# Fitting a nanobody to the helices and strands of an Impact domain

This site mixes small alanines and greasy leucines with charged side chains and accessible backbone. A binder has to cover the nonpolar surface without burying polar groups that lack a partner. The target was an Impact N-terminal domain-containing protein from Bacteroidota, and the binder was a nanobody.

Target sequence: MENYLTLAGSAEGGYTDRGSRFLAYLYPVWDEAEALVQVEARRREHHAARHVCWGVVLQADGSFTRGSDDGEPSGTAARPIVGALRSAGLTRVVGIVVRYFGGIKLGVPGLIAAYRGAVQDALARAELARREVENLLEIQFAYAAQPRVMQAVKAAGARVLREEWGEAGRLEVACGVGAVSLLSNTLCGLGVQVLDLGEWKG

Starting nanobody: QVQLVESGGGLVQAGGSLRLSCAASGSISDFFKMGWYRQAPGKQRDFLAVILNTGYAVYADSVKGRFTISRDNAKNTAYLQMNSLKVEDTAVYYCAAISIGEGIRNYWGQGTQVTVSS

Folding the sequences together gives this model.
């Protein structure tokens, strides 16, 4: 069964070097839109800060990343933030780091260390969660097939999310990604219509 | 199957030092973080220190500067060097670890007694 590691909830941390303060905020997020909601909230909260940098790791395999240096030198903030999250093996997490300048310039190596360190401090305080990768399947079937459909769904370990009854039966099920092909093939063998609607958020 | 075993506790005079060890027995797992806690008689279990698999460490204010956490990832072992011990450091010291292998699992050791006499 394919799974991924993420945060159970939000986490916060900090890092200080020569008077500069770096405040880290980590959130579990499903997509980039959710990440940007958190970034904008931190920007409002810290409206006096010149830099609100961020990085996000997305997809179950952590293959998608995005971020912003928000006026820091290129590669000094978003990349270390993403790097810290990926080194911890996390995905579907946004890291946001707000910087207040302390009067002494840190240089590029100092900035990289500070952004990474702030995220690492938050990770040390964080609680983790493991999530299963599931697909949403829509199943339509004649009532005569119902016992065999329900048996197949149960055998796959799938969870029934919704049932509808009209001229025919209709189910929406959450099915672990590793069982989708077998369940779909079994149902097709029964003459049952199956539509794979993609990854289920939960 | 995985057990955490603390060692290095005992009786020590105030101002002295002890080094606690926490070794994982059983199959080797990658621990995301390992930490130390303590519980004095009649009190809640208190956080002392935690160290990430990257080596980054966090300390409770009460022990910062006196205690140092470290780890040996190859041995799945964490250490707590305790210096300048005080009578109020008397407690049972527990090791904890979080594995991120097949699932997230929290492990606790059985504890080791540290007694600091004046």
């Amino acid at each position: 069964m394919e799974n991924y590691l993420t945060l159970a909830g939000s986490a916060e941390g900090g890092y200080t070097d020569r008077g500069s303060r770096f405040l880290a905020y980590l959130y579990p997020v499903w997509d980039e839109a959710e990440a940007l909601v958190q970034v904008e909230a931190r920007r409002r909260e810290h409206h006096a800060a010149r830099h609100v940098c961020w990085g996000v790791v997305l997809q179950a395999d952590g293959s998608f990343t995005r971020g912003s240096d928000d006026g820091e030198p290129s590669g000094t903030a978003a990349r270390p933030i993403v790097g810290a999250l990926r080194s911890a093996g996390l995905t579907r997490v946004v890291g946001i780091v707000v910087r207040y300048f302390g009067g002494i310039k840190l240089g590029v190596p100092g900035l990289i260390a500070a952004y990474r360190g702030a995220v690492q401090d938050a990770l040390a305080r964080a609680e983790l969660a493991r999530r299963e990768v599931e697909n949403l399947l829509e199943i339509q079937f004649a009532y005569a097939a119902q016992p065999r459909v329900m048996q197949a769904v149960k055998a796959a370990g799938a969870r029934v999310l919704r049932e509808e009854w009209g001229e025919a039966g209709r189910l929406e099920v959450a099915c672990g990604v590793g069982a989708v092909s077998l369940l779909s093939n079994t149902l097709c063998g029964l003459g049952v219509q199956v539509l794979d609607l993609g990854e289920w958020k939960g | 199957q995985v057990q955490l075993v603390e060692s290095g506790g005992g009786l020590v005079q105030a101002g002295g030092s002890l080094r606690l060890s926490c070794a994982a027995s059983g199959s080797i797992s990658d621990f995301f973080k390992m930490g130390w806690y303590r519980q004095a008689p009649g009190k809640q279990r208190d956080f002392l220190a935690v160290i990430l698999n990257t080596g980054y460490a966090v300390y409770a204010d009460s022990v910062k500067g006196r205690f140092t956490i470290s780890r040996d990832n190859a041995k799945n072992t964490a250490y707590l060097q305790m210096n300048s011990l005080k009578v109020e450091d008397t407690a049972v010291y527990y090791c904890a670890a979080i594995s991120i292998g097949e699932g997230i699992r929290n492990y606790w050791g059985q504890g080791t007694q540290v007694t600091v006499s004046s």

Numbering runs sequentially along each chain, not by an antibody scheme. All structures, and all verdicts on whether binding rose, fell or held, came from computation rather than experiment.

Initially, the nanobody's CDR2 lay against the target helix bearing Q120, D121, L123 and A124, while CDR3 met the strand residues L5 and L128 to R130. In CDR1, F32 reached target A88 and L128, and K33 hydrogen-bonded to the backbone of target A124 and A126. Each variant was compared with the parent sequence, the best design up to that point. Mutations below are always the nanobody's, and the residues they contact are the target's.

## 1. V50→T + L52→K + I100→M

In CDR2, V50 grazed A124, and L52 packed against Q120, L123 and A124. In CDR3, I100 rested on L5 and made a backbone hydrogen bond to R130. Predicted binding was sharply reduced, and no reliable pose emerged. A lysine charge on a largely nonpolar patch may have been costly, though the mutations were not separated.

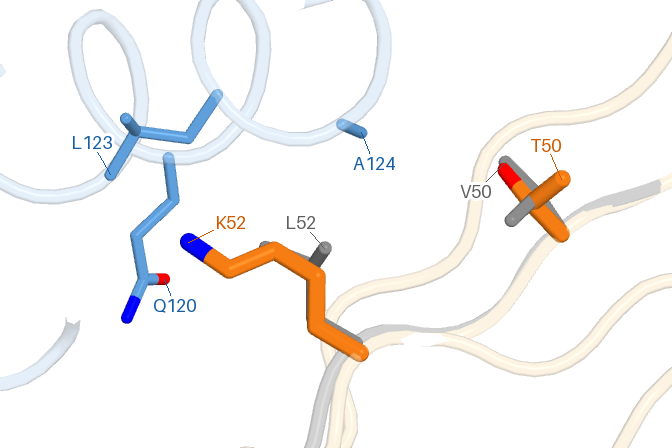
L52→K and V50→T overlaid on the parent pose near Q120, L123 and A124, with old side chains gray, new ones orange and target residues blue. Only one of the repeated predictions is pictured each time, with dashes for its possible hydrogen bonds; the text counts only contacts that most of the models share.

## 2. F32→Q + Y56→I + E102→Q

F32 lay on A88 and L128. Y56, in CDR2, packed against Q120 and D121 and hydrogen-bonded to the latter, while E102, in CDR3, brushed R130. The variant underperformed badly in silico and could not be placed with confidence. Losing either aromatic ring, or the tyrosine hydroxyl, could have been responsible.

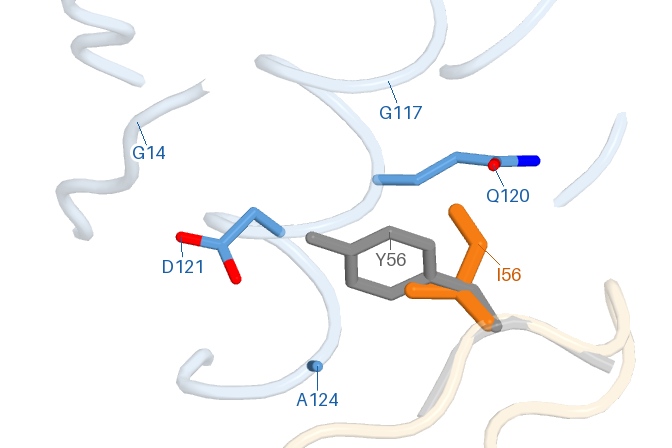
Y56→I overlaid on the parent pose near Q120, D121 and A124.

## 3. L52→Y

The leucine sat against Q120, L123 and A124 on the helix. This single mutation was expected to reduce affinity greatly. With no dependable pose the reason remained an inference, but a long, rigid phenol probably could not fit where leucine had.

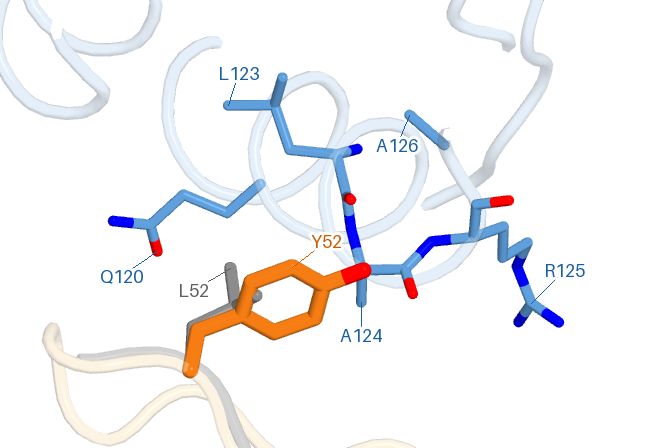
L52→Y overlaid on the parent pose near Q120, L123 and A124.

## 4. Y56→H + E102→F

Y56 supplied a hydrogen bond to D121, whereas E102 hardly met R130. The pair was predicted to be damaging, and its binding mode was uncertain. Histidine can donate a hydrogen bond but may have been too short here; phenylalanine also removed a negative charge near the arginine.

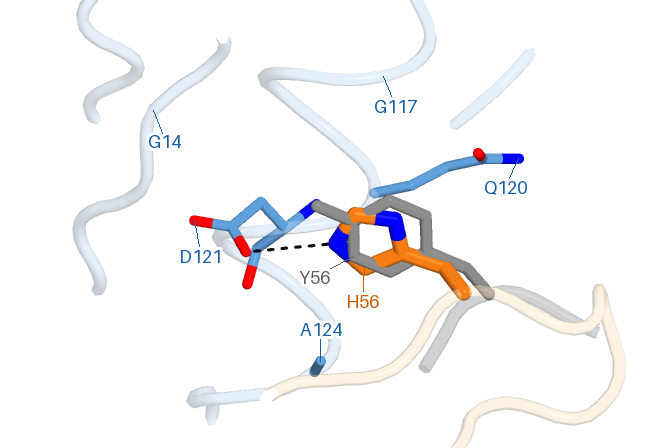
Y56→H near Q120, D121 and A124.

## 5. L52→F + I100→V + G101→Y

L52 covered the helix, I100 touched L5, and the backbones of I100 and G101 hydrogen-bonded to R130. Predicted binding fell steeply, leaving no trustworthy pose. Another ring at 52 echoed variant 3, although the CDR3 mutations may have contributed.

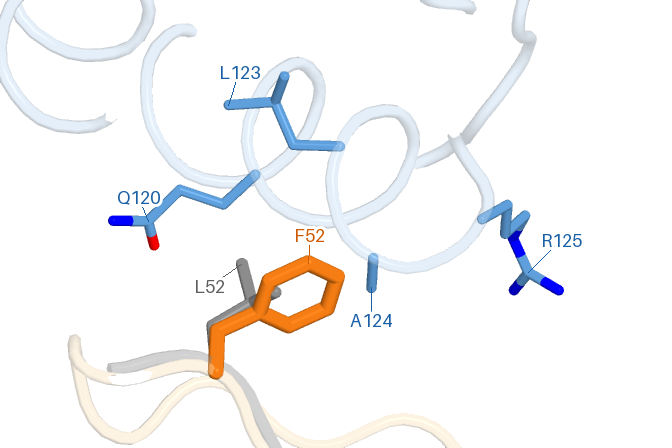
L52→F overlaid on the parent pose near Q120, L123 and A124.

## 6. V58→T

V58, in CDR2, packed on A124. The mutation was expected to enhance affinity, and this variant became the parent sequence. T58 hydrogen-bonded to D121 in place of the alanine contact. Threonine keeps valine's branched shape while offering a hydroxyl to the carboxylate, a plausible source of the gain, although that bond was not a steady feature of later models.

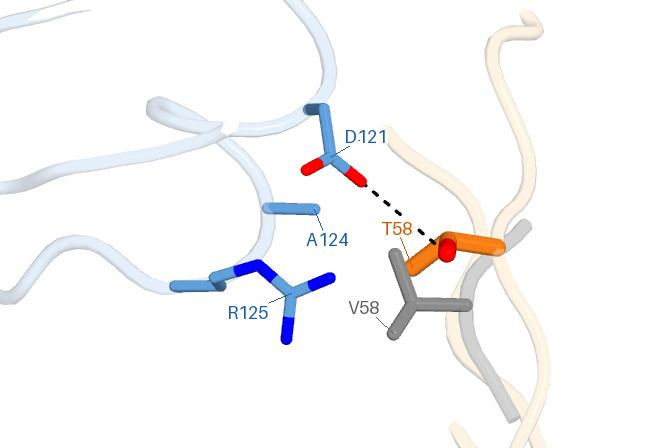
V58→T near D121, A124 and R125.

## 7. F32→W + L52→I + Y56→R

F32 bridged A88 and L128, while L52 and Y56 shared the helix around Q120. In silico, the variant fell far behind the parent sequence and had no convincing pose. Arginine could in principle pair with D121, but any such benefit did not rescue a combination that also enlarged residue 32 and moved the branch point of residue 52.

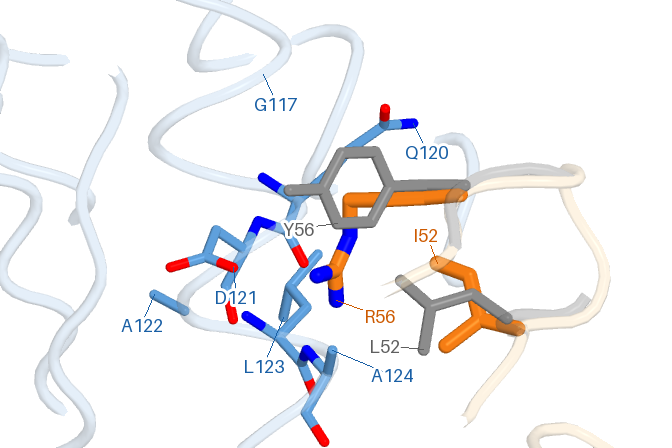
Y56→R and L52→I overlaid on the parent pose near Q120, D121, L123 and A124.

## 8. V50→P + N53→Q + G101→N

V50 and N53 of CDR2 only skimmed A124 and S87, respectively, and G101 bonded to R130 through its backbone. These mutations were predicted to be severely damaging, with no credible placement on the target. Proline restricts the backbone and glycine frees it, so either substitution might have distorted a binding loop.

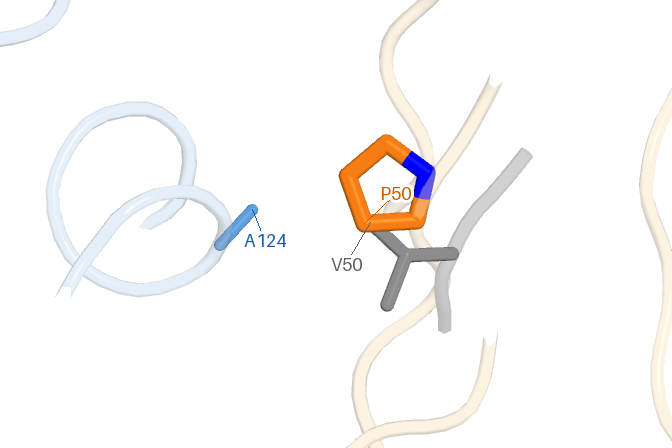
V50→P near A124.

## 9. G101→Y + I104→S

G101 hydrogen-bonded to R130, and I104, also in CDR3, lay along L128, A129 and R130. A large drop in affinity was expected. Y101 packed on R130, but S104 made no lasting contact, and the backbone bonds from positions 100 and 101 disappeared. T54 gained contact with A88, while both it and L52 lost their interactions with Q120. The new ring apparently could not make up for the lost packing and hydrogen bonds.

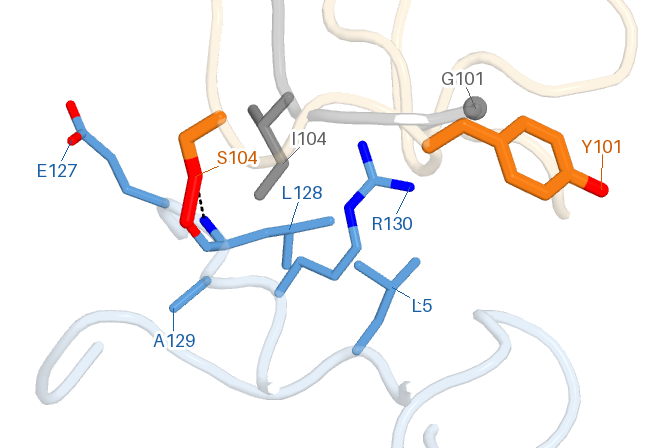
I104→S and G101→Y near L5, L128, A129 and R130.

## 10. I28→S + I100→V + I104→V

I28, in CDR1, had no persistent contact; I100 touched L5 and R130, and I104 covered L128 to R130. This variant outperformed the parent sequence in silico and replaced it. S28 stayed off the target, V100 kept the L5 packing and the backbone bond, and V104 held L128 and A129 but not R130. Valine evidently sufficed at both CDR3 positions, yet the contacts did not explain the gain.

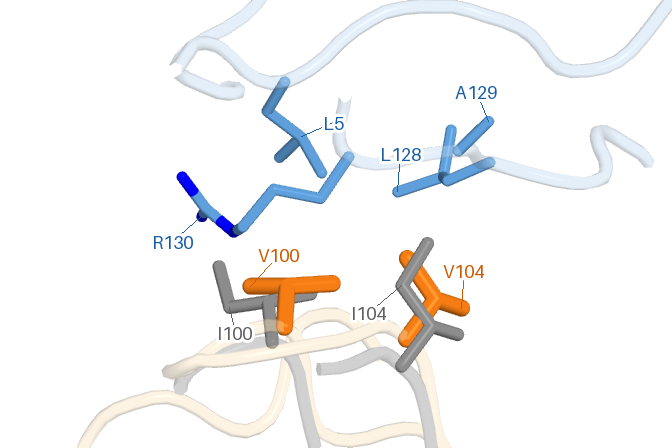
I104→V and I100→V near L5, L128, A129 and R130.

## 11. Y56→L + G101→Y

Y56 now touched A124 as well as Q120 and D121, still hydrogen-bonding to the aspartate, and G101 bonded to R130. Predicted binding was much reduced, and the pose was unresolved. Leucine cannot hydrogen-bond through its side chain, and tyrosine may have constrained CDR3; either could account for the loss.

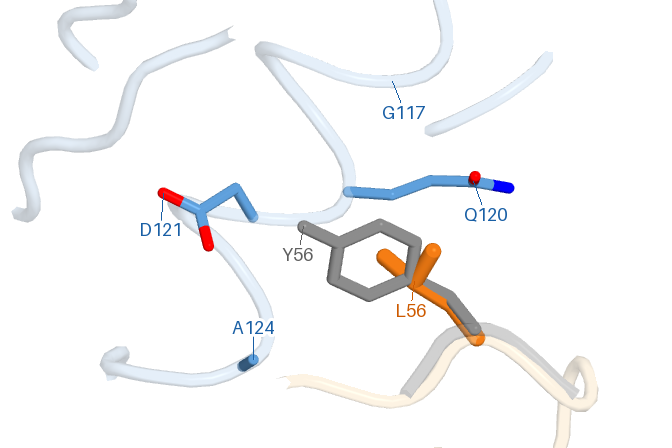
Y56→L near Q120, D121 and A124.

## 12. I98→L + S99→Y

Neither of these CDR3 residues touched the target consistently. The pair was predicted to be advantageous and was carried into the parent sequence. L98 packed on L128, V104 regained R130, and Y99 made no steady contact. Leucine branches farther from the backbone than isoleucine, which may have let it reach L128, though an indirect effect of Y99 could not be excluded.

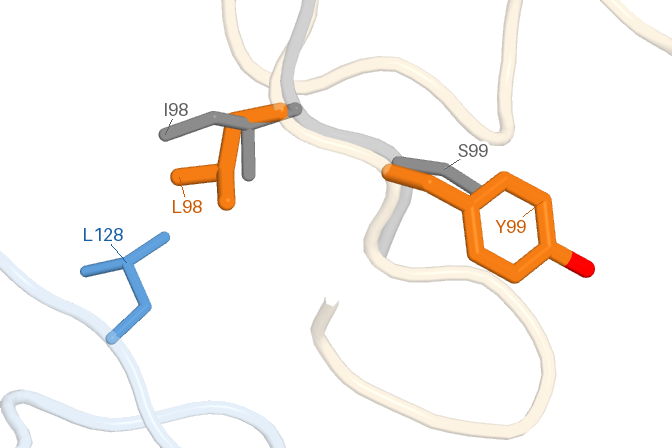
I98→L and S99→Y near L128.

## 13. F32→Y

F32 by now sat among A88, L123 and L128. Adding a hydroxyl was expected to reduce affinity. Y32 kept both leucine contacts and hydrogen-bonded to the backbone of L123, but lost A88. Y56 picked up A124 as L52 lost Q120. The new bond probably did not repay the cost of desolvating the hydroxyl and disturbing the packing.

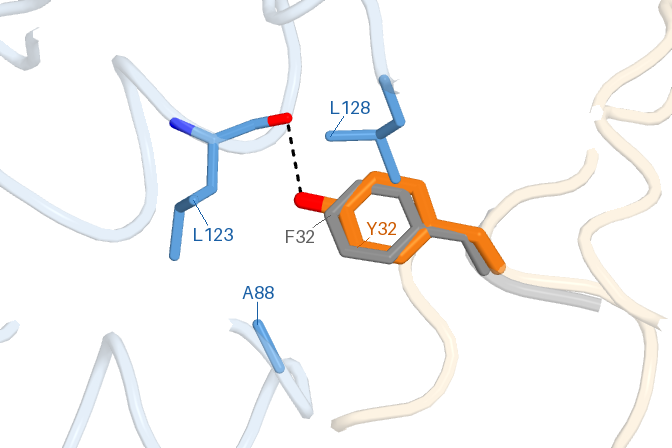
F32→Y near A88, L123 and L128.

## 14. Y56→F + L98→G + G101→L

Y56 bonded to D121, L98 lay on L128, and G101 bonded to R130. The variant underperformed by a wide margin in silico, without a well-defined pose. It removed a hydroxyl, a nonpolar contact and a flexible glycine at once, so the blame could not be assigned.

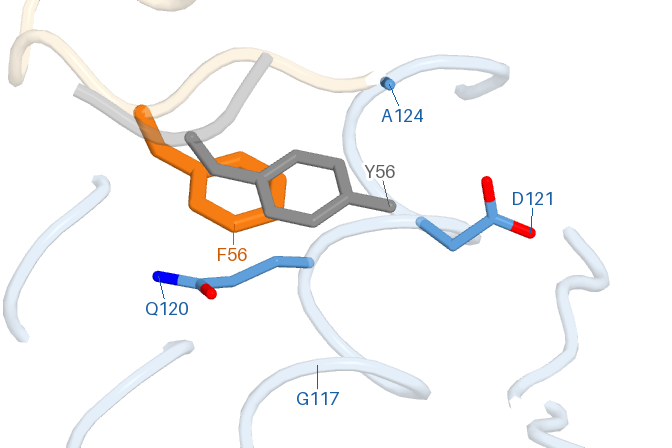
Y56→F near Q120, D121 and A124.

## 15. E102→D

E102 made only glancing contact with R130. Shortening it was predicted to be tolerated, with no clear gain, so the parent sequence stayed. D102 was equally peripheral and kept the charge, which probably explained the indifference.

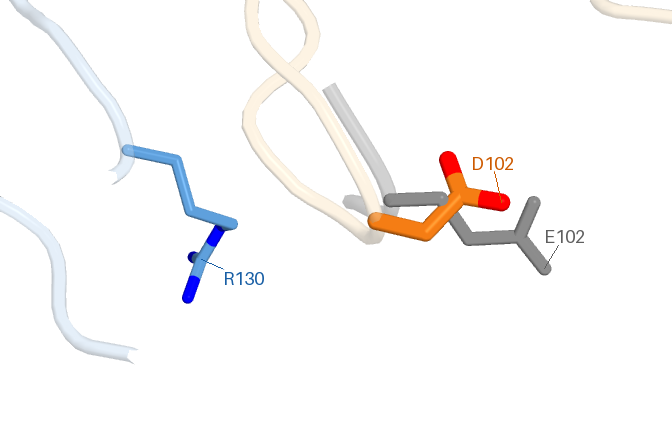
E102→D near R130.

## 16. F32→L + L52→V

F32 packed on A88, L123 and L128, and L52 on Q120, L123 and A124. Predicted binding dropped heavily, and no pose could be trusted. Both replacements were nonpolar but smaller, and may have left gaps around their shared neighbor, L123.

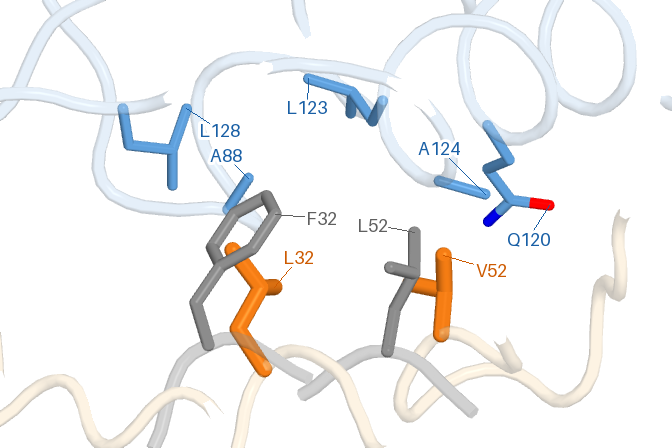
F32→L and L52→V near A88, Q120, L123, A124 and L128.

## 17. F31→P + N106→E

F31, in CDR1, had no stable contact, and N106, in CDR3, just reached E127. Predicted binding was essentially unchanged, and the parent sequence was retained. Neither new residue engaged the target steadily. F32 lost L123, T54 lost S87, and K33 lost its bond to A126, but these shifts had little apparent net effect.

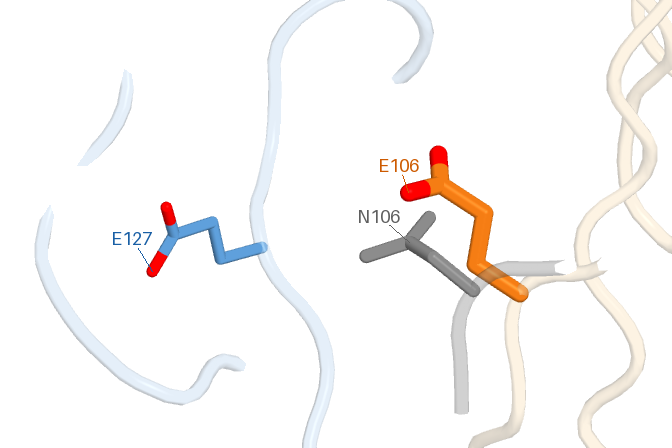
N106→E near E127.

## What this target wants

The best design was variant 12, carrying I28→S + V58→T + I98→L + S99→Y + I100→V + I104→V. It had a confidently modelled interface and far outperformed the starting nanobody in silico.

Final nanobody: QVQLVESGGGLVQAGGSLRLSCAASGSSSDFFKMGWYRQAPGKQRDFLAVILNTGYATYADSVKGRFTISRDNAKNTAYLQMNSLKVEDTAVYYCAALYVGEGVRNYWGQGTQVTVSS

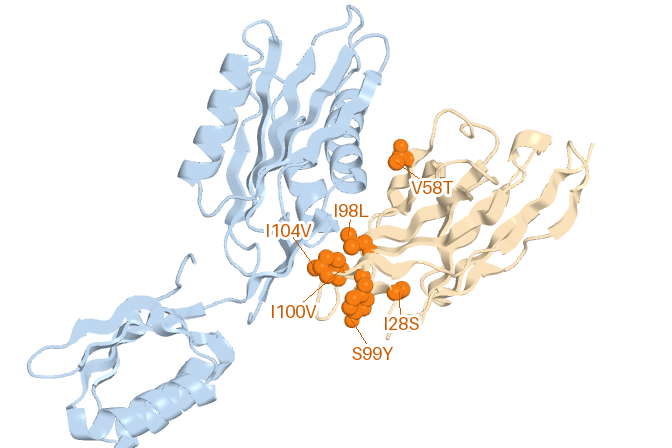
The final complex, with the target pale blue, the nanobody pale orange and side chains that differ from the start shown as orange spheres.

The predictions favored closely fitted nonpolar side chains in the middle of the interface: phenylalanine at nanobody position 32, against target A88, L123 and L128, and leucine at 52, against the helix. Along the target's strands, they favored leucine at 98 and valines at 100 and 104, although these arrived alongside other mutations.

Polar groups completed the modelled fit. Nanobody K33 and N53 bonded to the target backbone, T54 to target Q120, and Y56 to target D121, near which threonine was preferable to valine at 58. The backbones of nanobody V100 and G101 held target R130. Positions 31, 102 and 106 accepted some change.

The predictions argued most directly against tyrosine at 32 or 52. Every variant that replaced Y56 or G101 also fared worse, as did the one with serine at 104, but always in combination. The safest reading was to keep the tyrosine at 56, the glycine at 101 and a nonpolar side chain at 104.